How does a nanobody hold on to a surface that is part grease and part charge? This site, on an anti-anti-sigma factor from Actinophytocola, mixes valines, prolines and a methionine with several arginines, spread over helices, strands and a loop. Nonpolar side chains are best hidden from water, while charged and polar groups are costly to bury without a partner.

The target sequence: MTSTGPEKSSPVTILIDGASGISVTGILDATTLPELNRAVLEFFDRAAGSEIDVLTLDLSTVSACDGAASAAVRHAQSVCADRAMALRVVPSEAVRQVMAPRR

The starting nanobody, 121 residues long: QVQLQESGGGLVQAGGSLRLSCAASGTISNVKAAGWYRQAPGKEREFVAAINMFEDPDYADSVKGRFTISRDNAKNTVYLQMNSLKPEDTAVYYCAVSLFDFEDLDQNPYWGQGTQVTVSS

Predicted complex (target, then binder):
Amino acid sequence: MTSTGPEKSSPVTILIDGASGISVTGILDATTLPELNRAVLEFFDRAAGSEIDVLTLDLSTVSACDGAASAAVRHAQSVCADRAMALRVVPSEAVRQVMAPRR
Amino acid sequence: QVQLQESGGGLVQAGGSLRLSCAASGTISNVKAAGWYRQAPGKEREFVAAINMFEDPDYADSVKGRFTISRDNAKNTVYLQMNSLKPEDTAVYYCAVSLFDFEDLDQNPYWGQGTQVTVSS
Repeated sequence: MTSTGPEKSSPVTILIDGASGISVTGILDATTLPELNRAVLEFFDRAAGSEIDVLTLDLSTVSACDGAASAAVRHAQSVCADRAMALRVVPSEAVRQVMAPRR
Repeated sequence: QVQLQESGGGLVQAGGSLRLSCAASGTISNVKAAGWYRQAPGKEREFVAAINMFEDPDYADSVKGRFTISRDNAKNTVYLQMNSLKPEDTAVYYCAVSLFDFEDLDQNPYWGQGTQVTVSS
């Protein structure tokens, strides 16, 4: 018998501010990534008709992450590019380490 | 859809300095990784330096300590400060940018037209 249920989500708080963007506090990993990806789409649904030209993805209070940080940034970039929007990302140290150059 | 404009090349004496600039523009400009490559006559293009969206740099061993890469996130512009230039730094310098990360930069960059740097002895 195998357990096929999802793990409980890691603790994360995602806030959408239609004037500023999205901020993420807590753990950004595979279990929380889908919620963040949905928040990016929801930000643009809320922003419909406004004259914003930049999404700020504030990850400065992400305390721990894995490769989900890169995946989240790639997803947000793709959504922004489809809408002719710029993406600005503010990292925490945890995010910076995961996304550092590996030369 | 990304247009790159390099500037700052030229002729300089050995030991001198130059600063290259690369501005990205177009319908959508959202550069996440950028870098500089160079190609001397008769040689293959080689990596010089790269920088990610968080301003973490990476350098070829041959330029470490002499070259500094930086960027202005608000302007989608990347800079290469080249100090202590040597004749072997003579090459056409190409800006390369990617909409994603360093992996994308290595595989599918957008390229500039190049700017000539000539270092005389």

Every structure and outcome here comes from a structure prediction model, with no experimental check. Residues are numbered sequentially along each chain, not by an antibody scheme. Each step edits the binder and is compared with the parent sequence, the best design up to that point.

What happens when phenylalanine 54, in CDR2, changes to glutamate?

Prediction: A loss. The parent's ring rests against target Val89, Pro91 and Met99, and the variant cannot be placed with confidence. A carboxylate would probably give up water in this nonpolar patch and get little back.

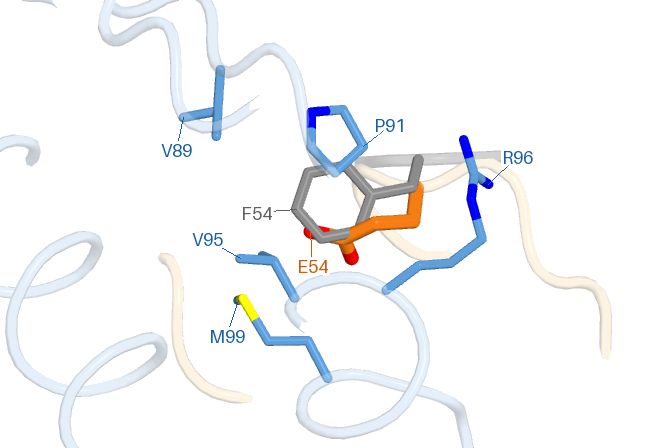
Phenylalanine 54 to glutamate near target Val89, Pro91 and Met99, with the old side chain gray, the new one orange and target residues blue. In every panel, a dashed line is a polar contact in that particular model; some don't hold up in repeat predictions, and the text doesn't count them.

What about phenylalanine 54 to leucine and aspartate 58 to asparagine in CDR2, with leucine 99 to proline and phenylalanine 100 to tyrosine in CDR3?

Prediction: The variant is less likely to bind, by the model. Its position is uncertain, and any edit could be responsible. Besides losing the Phe54 ring, it drops the charge that pairs Asp58 with target Arg103, restricts the CDR3 backbone, and alters the ring lying against target Arg74.

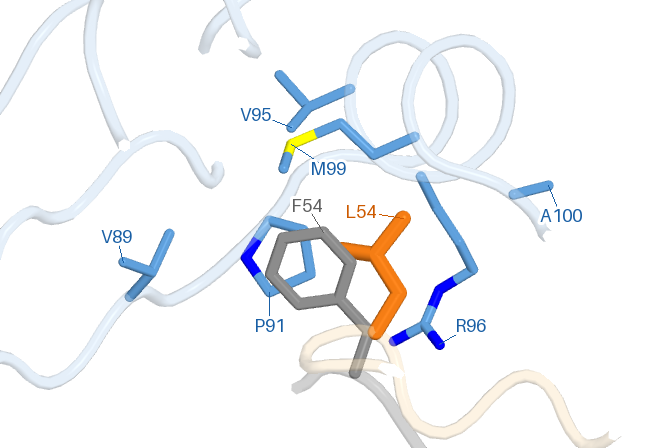
Phenylalanine 54 to leucine, with target Val89, Pro91 and Met99.

How does phenylalanine 54 to tyrosine fare?

Prediction: The effect is negative, and no reliable binding arrangement emerges. Tyrosine keeps the ring and adds only a hydroxyl, so the target patch around Val89, Pro91 and Met99 may lack either room or a partner for that group.

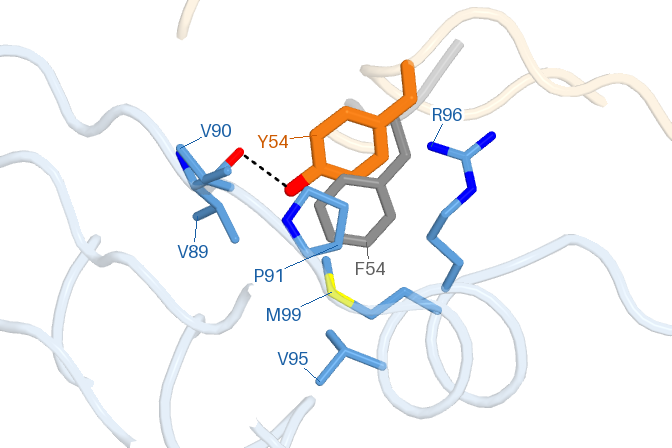
Phenylalanine 54 to tyrosine beside target Val89, Pro91 and Met99.

What does asparagine 52 to methionine do in CDR2?

Prediction: It brings a loss. The parent's Asn52 hydrogen bonds to the backbone of target Met99, a bond that a methionine side chain cannot reproduce. That may be why the model no longer settles on a complex.

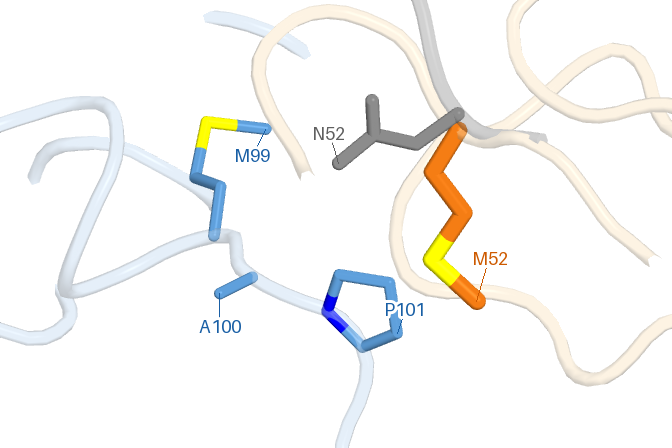
Asparagine 52 to methionine near target Met99, Ala100 and Pro101.

What follows from isoleucine 28 to methionine and asparagine 30 to isoleucine in CDR1, plus phenylalanine 54 to glutamine and, in CDR3, aspartate 106 to tryptophan?

Prediction: Binding becomes less likely, by the model, and the docking is unresolved. The two CDR1 residues have little contact to lose. Putting a polar amide in place of Phe54, or removing the salt bridge from Asp106 to target Arg103, seems a likelier cause, though the edits cannot be separated.

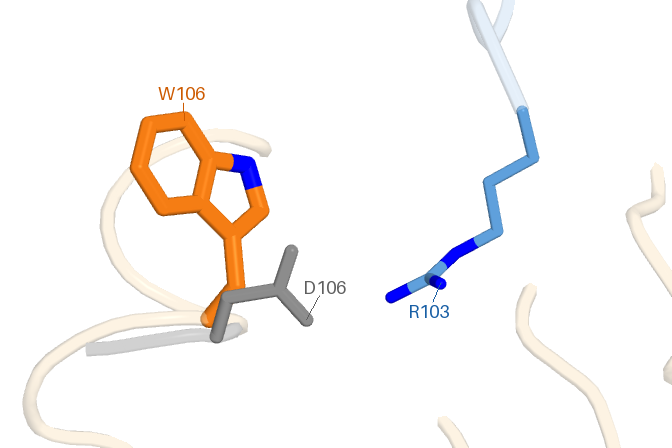
Aspartate 106 to tryptophan, with target Arg103.

And phenylalanine 54 to leucine on its own?

Prediction: A loss, with no dependable placement. Leucine is nonpolar, so greasiness alone appears insufficient. Together with the glutamate and tyrosine results, this suggests that target Val89, Pro91 and Met99 suit a flat, unsubstituted ring.

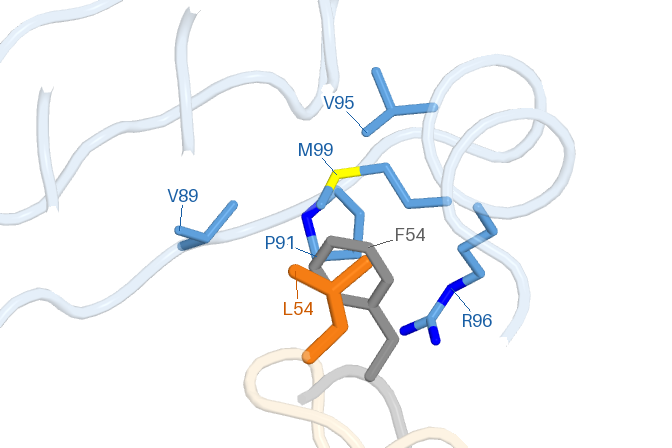
Phenylalanine 54 to leucine next to target Val89, Pro91 and Met99.

What comes of asparagine 30 to histidine with alanine 33 to leucine, both in CDR1?

Prediction: A gain, and both edits enter the parent sequence. Ala33 has no consistent contact, whereas the longer Leu33 reaches the nonpolar ring of target Pro101. His30 only grazes target Gln77, as the asparagine did. Meanwhile binder Phe102 leaves target Pro101, and binder Asp101 loses its salt bridge to target Arg74. The leucine's packing is a plausible source of the gain, but neither edit is tested alone.

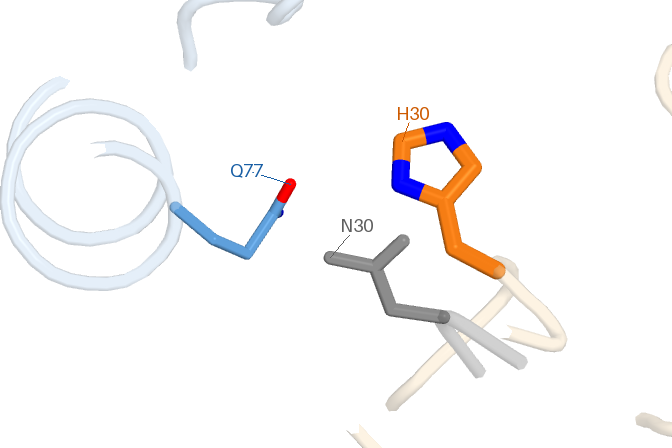
Asparagine 30 to histidine near target Gln77.

How does the design respond to isoleucine 51 to leucine in CDR2?

Prediction: The effect is strongly negative, and the binder has no well-defined position. Ile51 only brushes target Pro101, so the contacts do not explain this. Its branching may help shape the loop carrying Asn52 and Phe54.

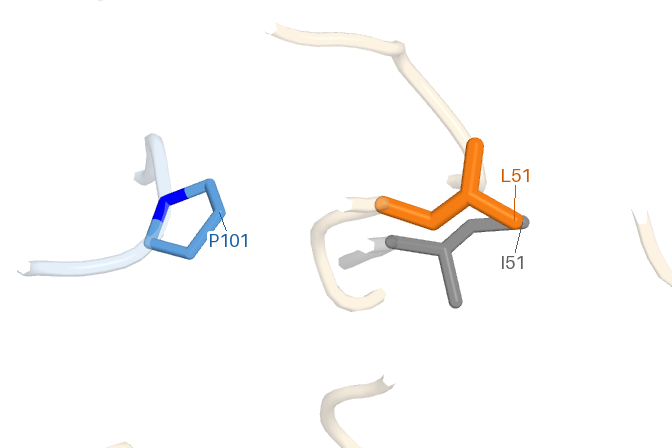
Isoleucine 51 to leucine, with target Pro101.

What if aspartate 58 goes to glutamate and, in CDR3, glutamate 103 to leucine?

Prediction: A large loss, leaving the complex uncertain. In this parent, Asp58 lies against target Pro101, while binder Glu103 has no lasting contact. Glutamate keeps the charge at position 58 but may be too long for the space; the leucine could also contribute.

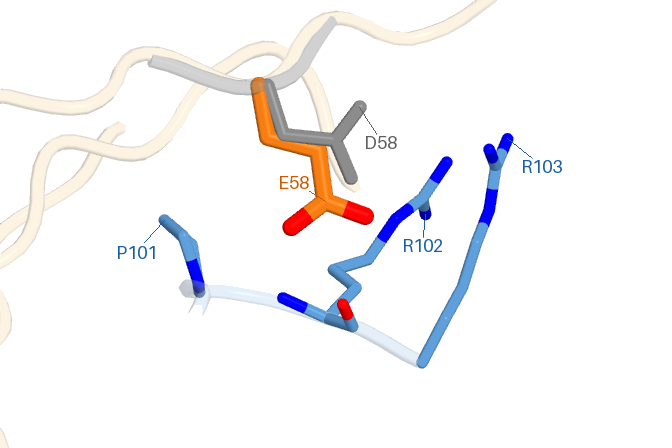
Aspartate 58 to glutamate near target Pro101, Arg102 and Arg103.

Where does aspartate 58 to tyrosine lead, paired with aspartate 101 to leucine in CDR3?

Prediction: The model finds binding much less likely and offers no trustworthy arrangement. Asp58 meets target Pro101, and binder Asp101 now skims target Arg74. Removing two acids facing an arginine-rich site may hurt, as may the tyrosine's bulk.

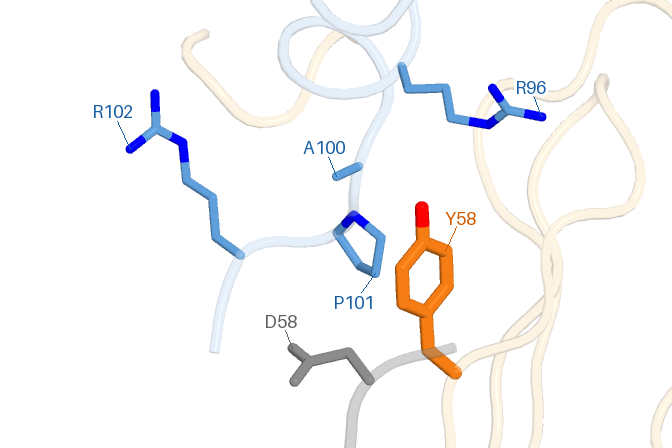
Aspartate 58 to tyrosine, with target Arg96, Pro101 and Arg102.

What is the effect of aspartate 56 to glutamate with proline 57 to phenylalanine in CDR2?

Prediction: Strongly negative, with the docking in doubt. Asp56 forms a salt bridge with target Arg96, and Pro57 lightly touches target Pro101. A longer acid might misalign the ion pair, and removing proline might loosen the loop.

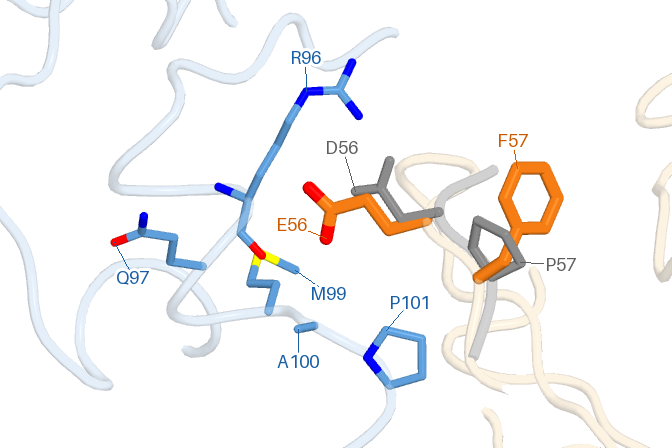
Aspartate 56 to glutamate and proline 57 to phenylalanine near target Arg96 and Pro101.

What about methionine 53 to aspartate and aspartate 56 to asparagine in CDR2, with aspartate 101 to threonine and glutamate 103 to tyrosine in CDR3?

Prediction: The loss is large, and no convincing complex forms. A charge replaces the methionine that covers target Val73 and Val89, while a neutral amide replaces the acid paired with target Arg96. Either could be costly. The two CDR3 residues have little contact in the parent, but their edits cannot be excluded.

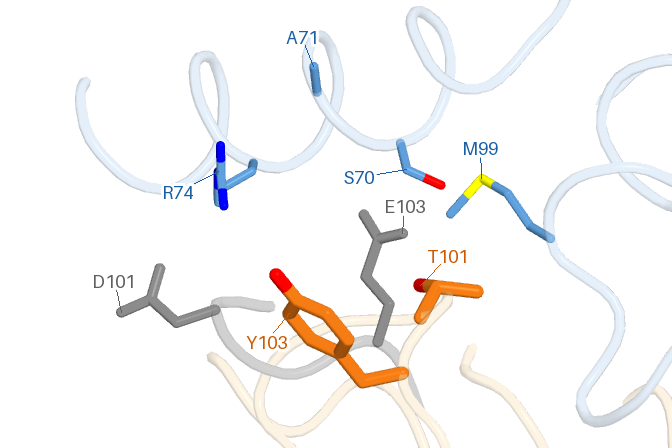
Glutamate 103 to tyrosine and aspartate 101 to threonine, with target Ser70, Arg74 and Met99.

How does phenylalanine 100 to glutamate play out in CDR3?

Prediction: The binder is less likely to bind, by the model. In this parent Phe100 leans on target Gln77, whereas Glu100 just reaches target Arg74 without forming a salt bridge. The binder shifts: its Asp104 gains contact with target Arg103, but Asn52 loses its hydrogen bond to target Met99 and Asp58 leaves target Pro101. Those CDR2 losses probably outweigh the new contact.

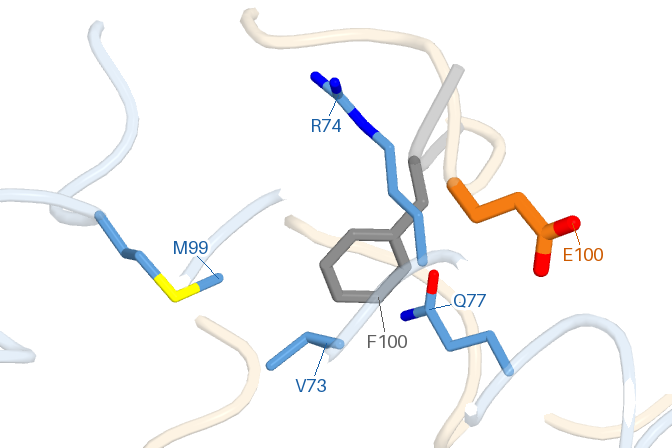
Phenylalanine 100 to glutamate near target Arg74 and Gln77.

What does phenylalanine 102 to leucine do in CDR3?

Prediction: The effect is positive, and the edit is carried forward. The parent's Phe102 has no stable contact, but Leu102 nestles against target Ser70, Val73, Arg74 and Met99. A smaller, branched side chain apparently fits where the ring does not. The same swap gives a predicted loss at position 54, so local shape seems to decide.

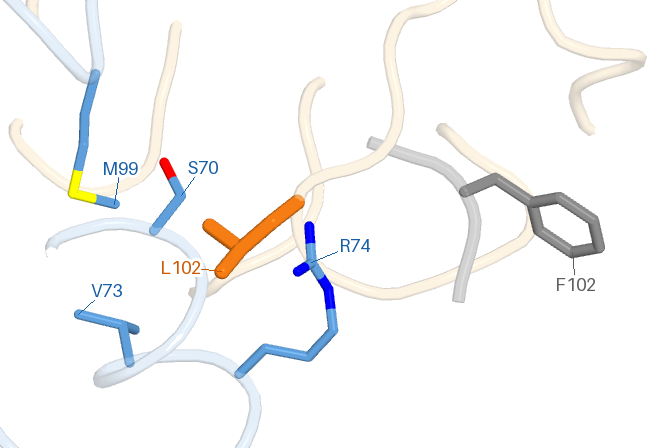
Phenylalanine 102 to leucine among target Ser70, Val73, Arg74 and Met99.

What results from valine 31 to isoleucine in CDR1, aspartate 58 to glycine and tyrosine 59 to arginine in CDR2, and aspartate 104 to isoleucine in CDR3?

Prediction: A loss. Position 31 lets go of target Gln77. Gly58 keeps only a faint touch on target Pro101 and lacks the salt bridge that this parent's Asp58 makes with target Arg103. Position 59 loses its backbone hydrogen bond to that arginine, and Ile104 adds little.

The binder also moves. Its Glu103 gains contacts with target Ser70, Met99 and Arg102, but His30 loses the hydrogen bond it has by now formed with the backbone of target Leu87. Binder Met53 and Phe54 slip off target Val73 and Val95, respectively. The cost cannot be assigned to one edit.

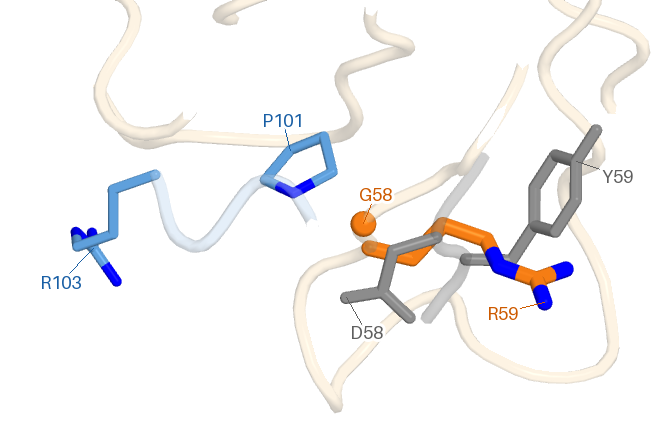
Aspartate 58 to glycine and tyrosine 59 to arginine, with target Pro101 and Arg103.

What happens with serine 29 to leucine in CDR1, phenylalanine 54 to leucine, aspartate 56 to serine and aspartate 101 to proline?

Prediction: Binding is far less likely, by the model, which cannot fix the binder's position. The variant gives up the ring covering target Val89, Pro91, Val95 and Met99, along with the salt bridge to target Arg96. Those changes probably matter more than the light contacts of binder Ser29 and Asp101 around target Gln77.

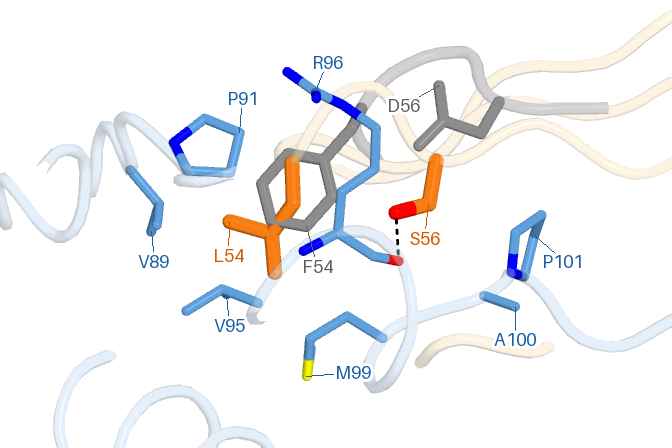
Phenylalanine 54 to leucine and aspartate 56 to serine near target Val89, Pro91, Arg96 and Met99.

What comes of leucine 99 to valine, phenylalanine 100 to asparagine, glutamate 103 to arginine and leucine 105 to phenylalanine, all in CDR3?

Prediction: A gain, and all four edits are kept. None of the old residues holds a steady contact in this parent. The binder's new Arg103 hydrogen bonds to the backbone of target Val98 and Ala100, lies along target Val98, Met99 and Arg102, and makes a backbone-to-backbone hydrogen bond with that arginine. Binder Asp58 also gains packing against target Arg103.

Arginine's long chain and hydrogen bond donors suit exposed backbone carbonyls, which may offset the nearby positive charge of target Arg102. Binder Asn100 only grazes target Arg74, and Val99 and Phe105 make no regular contact. The arginine is thus the likeliest contributor, though it is not isolated.

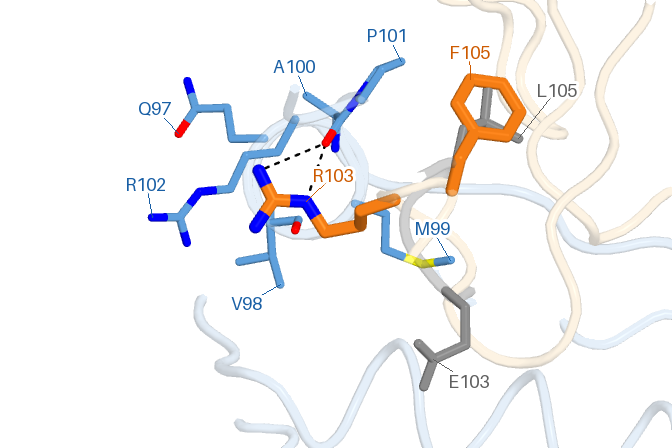
Glutamate 103 to arginine and leucine 105 to phenylalanine, with target Val98, Met99, Ala100 and Arg102.

This design is the best overall, with a large predicted gain over the start and a confidently modelled interface. It carries His30, Leu33, Val99, Asn100, Leu102, Arg103 and Phe105.

The final sequence: QVQLQESGGGLVQAGGSLRLSCAASGTISHVKLAGWYRQAPGKEREFVAAINMFEDPDYADSVKGRFTISRDNAKNTVYLQMNSLKPEDTAVYYCAVSVNDLRDFDQNPYWGQGTQVTVSS

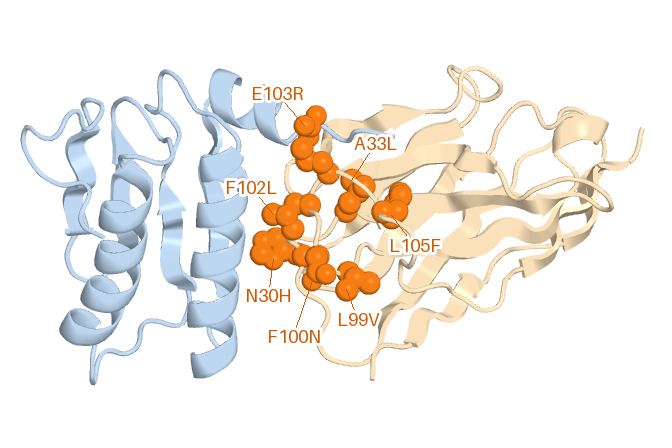
The final complex, with the target pale blue, the binder pale orange and side chains that differ from the start as orange spheres.

The predictions favor a nonpolar core shaped to this target: phenylalanine at binder position 54 over target Val89, Pro91, Val95 and Met99, methionine at 53 on target Val73 and Val89, and leucine at 102 against target Val73, Arg74 and Met99. The favored design also places Leu33 on target Pro101.

Around that core, binder Asn52, His30 and Arg103 hydrogen bond to the target's backbone, and Ser29 bonds to target Gln77. Short acids at binder positions 56 and 58 pair with target Arg96 and Arg103, although these positions are only ever edited alongside others.

The model disfavors a charge, an added hydroxyl or a leucine at binder position 54, methionine in place of Asn52, and glutamate at 100. It also argues against swapping Ile51 for leucine, however little of the target that residue touches.